# Designing a minibinder around a response regulator's leucine

A leucine on a helix of the target, a bacterial response regulator, is met by side chains from two helices of a 79-residue minibinder. All structures and outcomes here are a model's predictions, plausible but never measured.

Target sequence: MAVGDFMKASSKKTKRVSHPSKPTKTKILVIDDDSAVAEMLRNYLGGKRCFVVLSASTGGEGIQQAIEQMPDLILINTRLSDMNGLDVHEHLKQNSGTRAIPVIYISSFSSLRIIEQATKQGAKGFFMKPFTLSNIYTKMASVLQMSQPVH

Starting binder: SLAEAYENGHFEEEARRVIDELFAAFHELEAKHPGTELIKELDQAVVDFILITQDPDAPIEDVLAKQERAQSLIAELNQ

That leucine is the target's L112. Binder helix 2 meets it along with R113 and E116, while helix 3 runs past it toward I115 and the strand residues F126 and M128. Throughout, residues numbered above 100 are the target's, and the rest are the binder's. Each round edits the current lead, initially the starting binder.

## Helix 2 and its polar contacts

Round 1. H10G removes a histidine that has no steady contact with the target. Is the binder predicted to be worse for it?

Result: No, it should bind about as well, and the current lead stays. G10 makes no steady contact either, suggesting that this side chain contributes little.

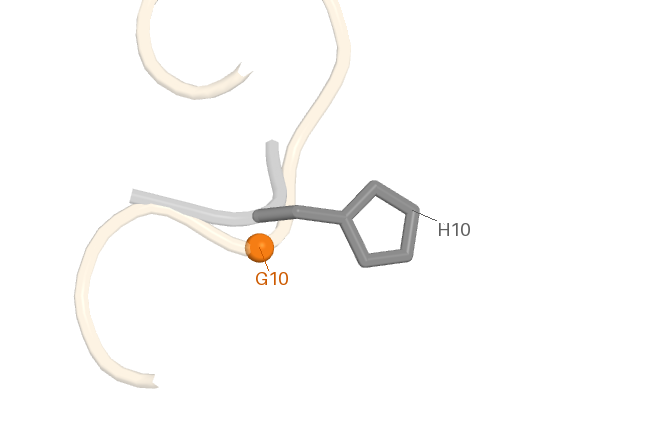
H10G, with the old binder laid onto the new pose and no target residue near enough to draw; close-ups show old side chains gray, new ones orange and target residues blue. Each close-up shows one of several predicted models, with close polar atoms joined by dashes; the text counts only contacts that most of the models share.

Round 2. D20E lengthens an acidic side chain that also lacks a steady partner. How does predicted binding shift, if at all?

Result: It hardly shifts, so the edit is dropped. The pose moves, but E20 still finds no lasting contact.

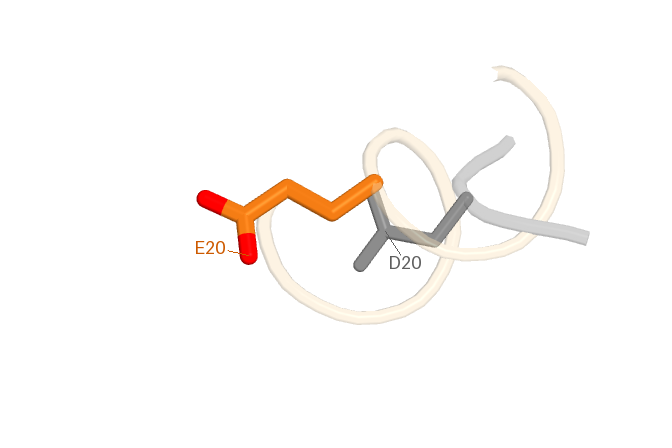
D20E, with no target residue near enough to draw.

Round 3. H27 hydrogen-bonds to and rests against the target's E116, while E30 forms a salt bridge with R113. What does H27S/E30D do to binding?

Result: It erodes predicted binding and is discarded. The model cannot place this binder reliably. Both replacements are shorter and may fall short of their partners, but their effects cannot be separated.

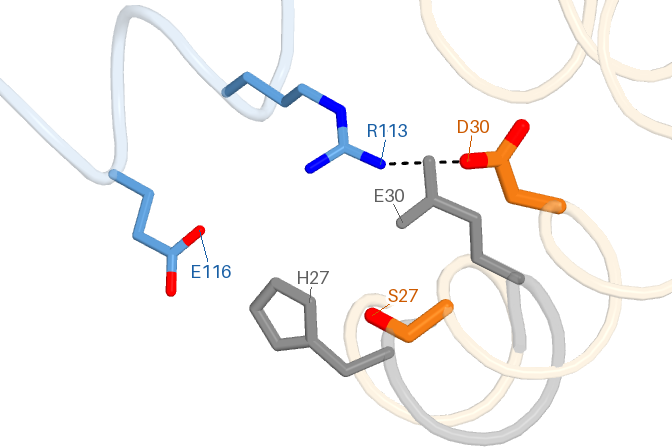
H27S/E30D beside the target's R113 and E116.

## Where the paired helices meet the target

Round 4. L51 lies against the target's F126 and M128. Does L51S give better predicted affinity than the current lead has?

Result: No, about equal affinity, so L51 stays. Serine keeps only M128, but elsewhere D43 gains contact with the target's S111, V47 with M128 and D55 with N135. These may offset the loss.

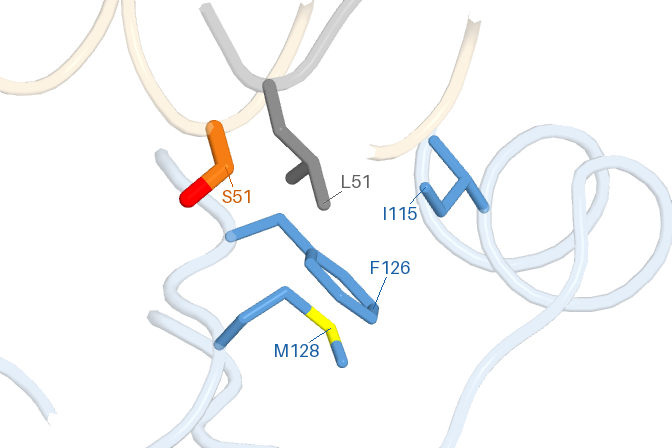
L51S with the target's I115, F126 and M128.

Round 5. H27Q/D43I/V46L changes the histidine bonded to E116, an aspartate hydrogen-bonded to the backbone of L112, and a valine touching L112. Is this expected to be a worse binder than the current lead?

Result: Yes, it binds worse in the model, with no dependable pose, and is set aside. An isoleucine side chain cannot make the aspartate's hydrogen bond, though any of the edits could be responsible.

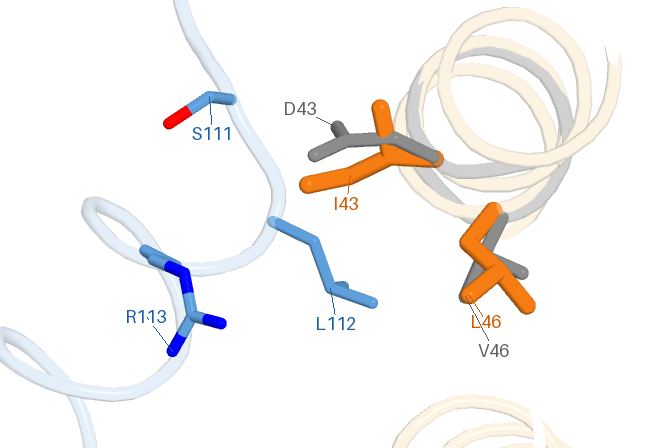
D43I/V46L laid onto the earlier pose, near the target's S111, L112 and R113.

Round 6. F23 and F26 both press against the target's L112, F23 also meets E116, and E30 pairs with R113. Which way, if any, does F23Q/F26L/E30D move binding?

Result: Predicted binding falls steeply, the pose is uncertain, and the edits are dropped. Aromatic rings offer broad nonpolar surfaces, so losing both may uncover L112, while the shorter acid may add to the cost.

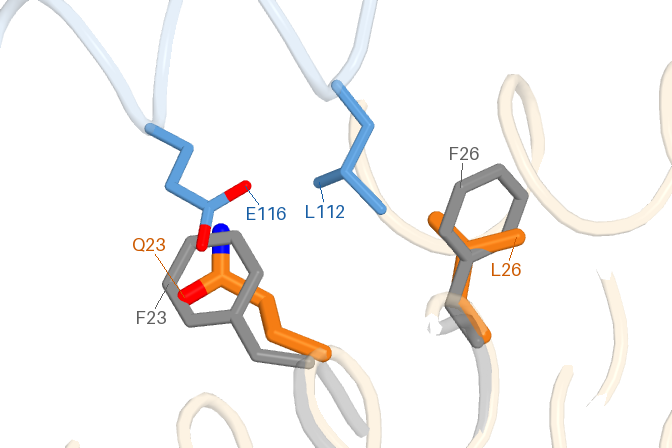
F23Q/F26L laid onto the earlier pose, with the target's L112 and E116.

Round 7. E30R/I50M reverses the charge facing the target's R113 and replaces the isoleucine resting on I115. How does this change binding?

Result: It severely erodes predicted binding, leaving no trustworthy pose, and the current lead stands. Arginine could repel R113, and flexible methionine could fit I115 less snugly than a branched side chain does.

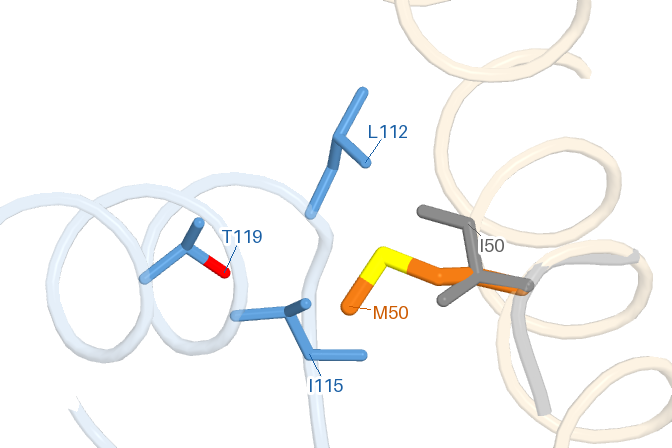
I50M laid onto the earlier pose, with the target's L112, I115 and T119.

Round 8. E30 pairs with the target's R113, V46 touches L112, and V47 meets S111, L112 and I115. Does E30Q/V46E/V47I improve predicted affinity?

Result: No, it is about equal, and the edits are not kept. Q30 loses the salt bridge, while E46 and I47 retain the valines' partners. A new salt bridge between the binder's E12 and the target's K139 may compensate, so the R113 pairing looks dispensable in this setting.

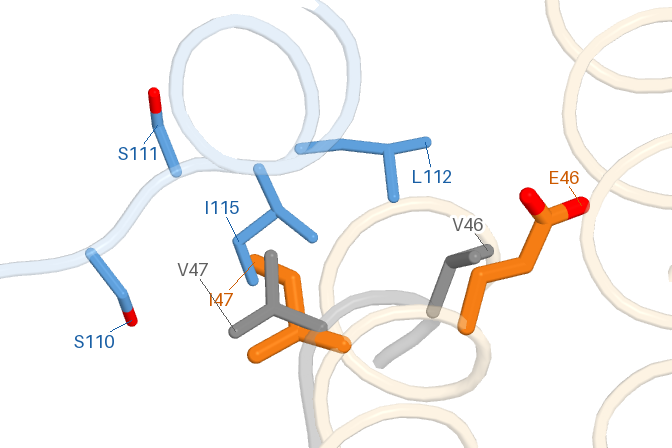
V46E/V47I with the target's S110, S111, L112 and I115.

Round 9. F26V/E30D/D43S shortens the side chains that meet the target's L112, R113 and L112 backbone, respectively. Is the variant predicted to bind worse than the current lead?

Result: Yes, it is predicted to bind worse and is discarded. No reliable pose emerges. The smaller residues may leave gaps around L112, but none can be singled out.

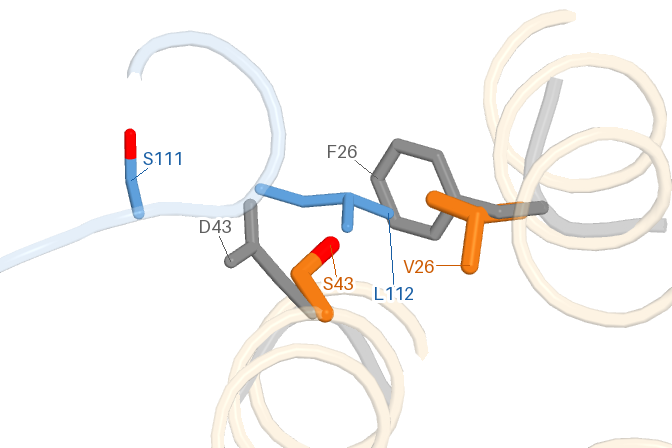
F26V/D43S laid onto the earlier pose, beside the target's S111 and L112.

Round 10. H10G/V18I/L51N alters two residues without steady contacts, plus the leucine lying on F126 and M128. Does modelled binding shift?

Result: Not appreciably, and the current lead remains. N51 loses F126 but still touches M128 and hydrogen-bonds to its backbone. A polar bond to the strand may make up for lost nonpolar contact.

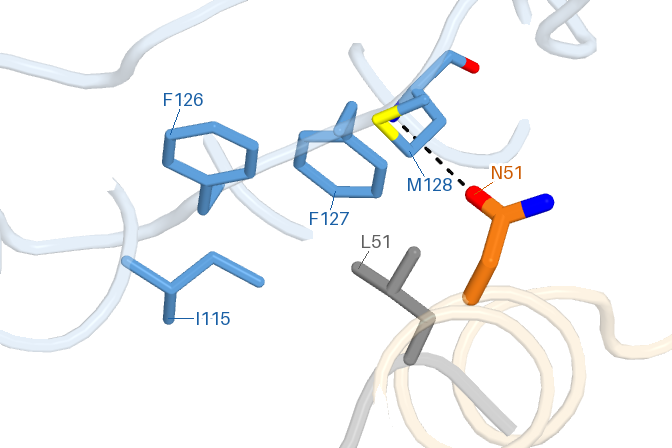
L51N with the target's I115, F126, F127 and M128.

Round 11. F26 and D43 engage the target's L112, and I50 sits against I115. What effect does F26M/D43R/I50L have on binding?

Result: It sharply weakens predicted binding and is rejected. With no credible pose, the cause is open: it could be the lost ring, the bulky positive charge at 43 or the altered branching at 50.

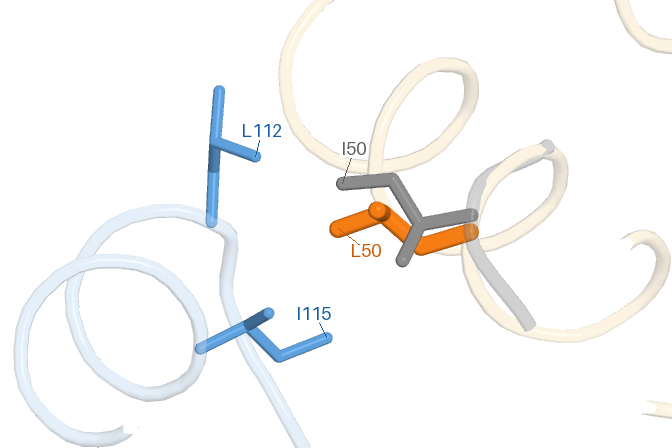
I50L laid onto the earlier pose, with the target's L112 and I115.

Round 12. I50 contacts the target's I115, while Q54 only grazes F126. Does I50V/Q54R offer better predicted affinity?

Result: No, far poorer affinity and no settled pose, so neither edit is kept. Valine may leave a gap at I115, or arginine may be hard to accommodate beside F126.

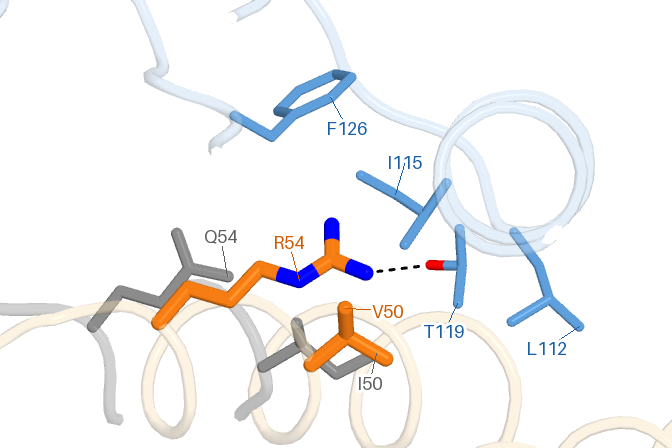
I50V/Q54R with the target's L112, I115, T119 and F126.

Round 13. V46T puts a similarly shaped polar residue in place of the valine touching L112. Does the model make this a worse binder?

Result: No, it should bind about the same, and V46 stays. T46 still meets L112, and in a shifted pose E12 pairs with the target's K139 and F23 reaches I115. Position 46 appears to tolerate polarity.

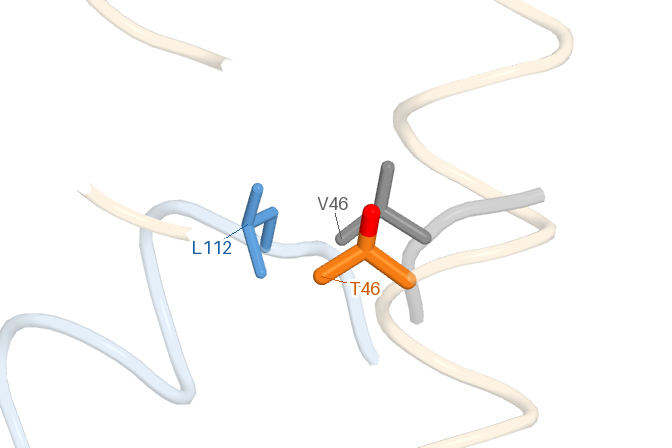
V46T beside the target's L112.

## The loop after helix 3

Round 14. The binder's loop residues D55 and P56 only brush the target's N135. How does D55N/P56A change binding?

Result: It boosts predicted binding, and this variant becomes the current lead. N55 and the backbone of A56 both hydrogen-bond to N135, A56 touches T138, and Q54 settles against F127. Unlike proline, alanine has a backbone NH and leaves the chain freer, which may help the loop fit. The new amide at 55 could matter just as much.

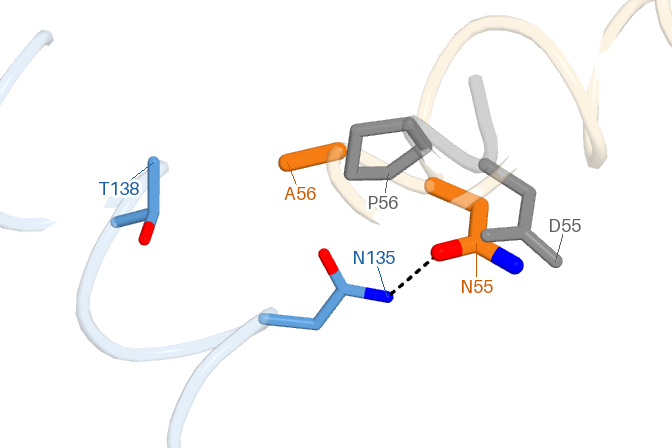
D55N/P56A with the target's N135 and T138.

## Around the target's serines and L112

Round 15. V47 lies against the target's S111, L112 and I115. Does V47E give better predicted affinity than the current lead has?

Result: Yes, better affinity, and the edit is carried forward. E47 gives up L112 and I115, lies along S110 and S111, and hydrogen-bonds to S110. Meanwhile L51 reaches I115, and Q54 bonds to the backbone of F126. A carboxylate suits serine hydroxyls, which may explain part of the gain.

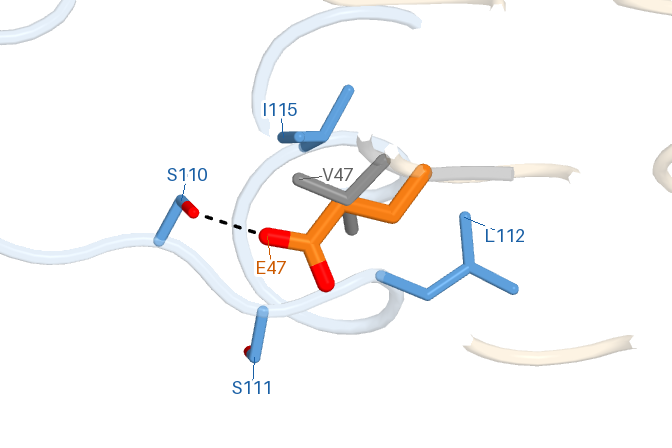
V47E with the target's S110, S111, L112 and I115.

Round 16. In the current lead, D43 rests on the target's L112, E47 engages S110 and S111, and Q67 on helix 4 has no steady partner. Is D43E/E47I/Q67L predicted to make a worse binder?

Result: No, it is predicted to bind better and becomes the current lead. E43 stays on L112, I47 covers S111, L112 and I115, and L67 remains without a steady contact. F23 gains T119 as L51 loses I115. Nonpolar packing may repay the lost S110 bond, but I47 also appeared in round 8 without a net gain, so it cannot claim the credit alone.

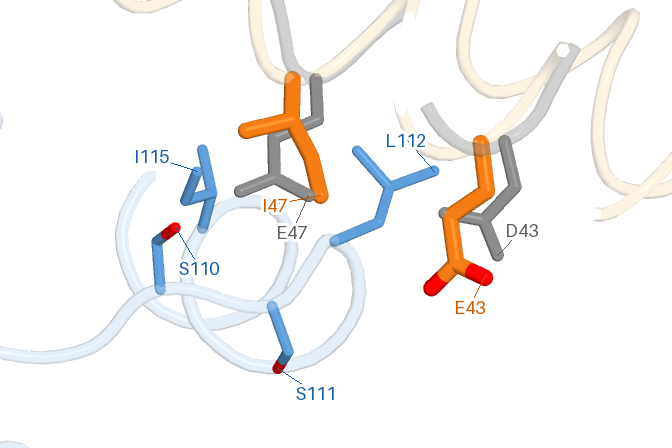
D43E/E47I with the target's S110, S111, L112 and I115.

Round 17. I19 and D20 have no lasting target contacts, while V46 touches L112. How does binding shift, if at all, with I19T/D20L/V46A?

Result: Predicted binding shifts upward, and the edits are kept. A46 still touches L112, L20 just skims T119, and T19 has no steady partner. These contacts do not explain the gain.

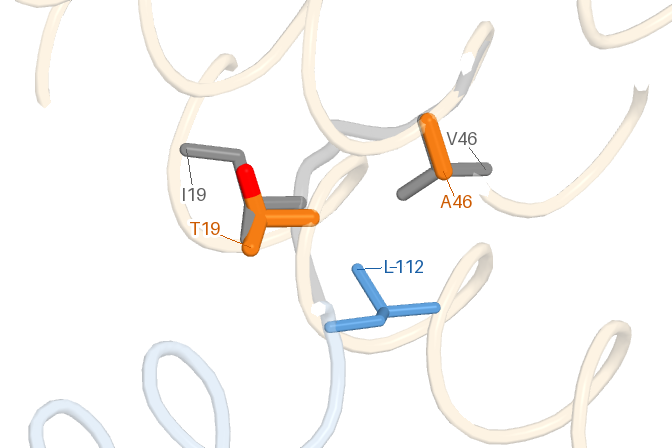
I19T/V46A with the target's L112.

## What this target wants from a binder

The best design comes from round 17 and is predicted to bind far better than the start, with a confidently modelled interface. It carries I19T/D20L/D43E/V46A/V47I/D55N/P56A/Q67L.

Final binder: SLAEAYENGHFEEEARRVTLELFAAFHELEAKHPGTELIKELEQAAIDFILITQNADAPIEDVLAKLERAQSLIAELNQ

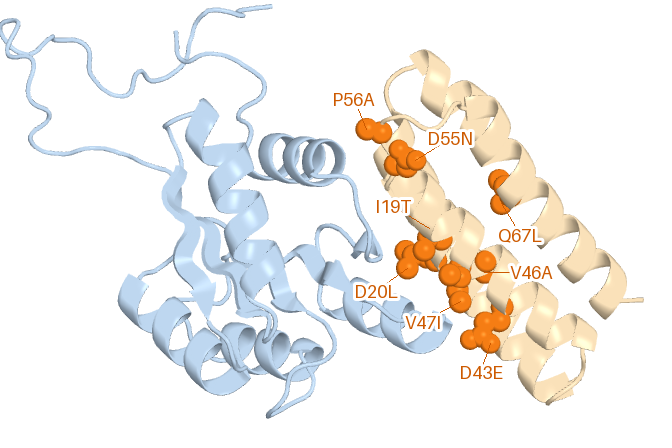
The final complex, with the target pale blue, the binder pale orange and side chains that differ from the start as orange spheres.

The predictions favor a nonpolar core around the target's L112 and I115, with aromatic rings at binder positions 23 and 26 and isoleucine at 50. Position 47 can either join that core as isoleucine or reach S110 as glutamate. Position 46 accepts small or polar residues, and 51 can meet M128 as leucine, serine or asparagine.

Around the core, they favor polar partners: an acid at 43 for the L112 backbone, histidine at 27 for E116, and glutamates at 30 and 12 for R113 and K139. Toward the loop, they favor glutamine at 54 against the target's strand, then asparagine and alanine at 55 and 56 to hydrogen-bond with N135.

They argue against combinations that remove the aromatic rings, replace H27 or I50, take the acid from 43, or shorten or reverse the charge of E30. Those edits were only tried alongside others, so the cost of each alone is uncertain.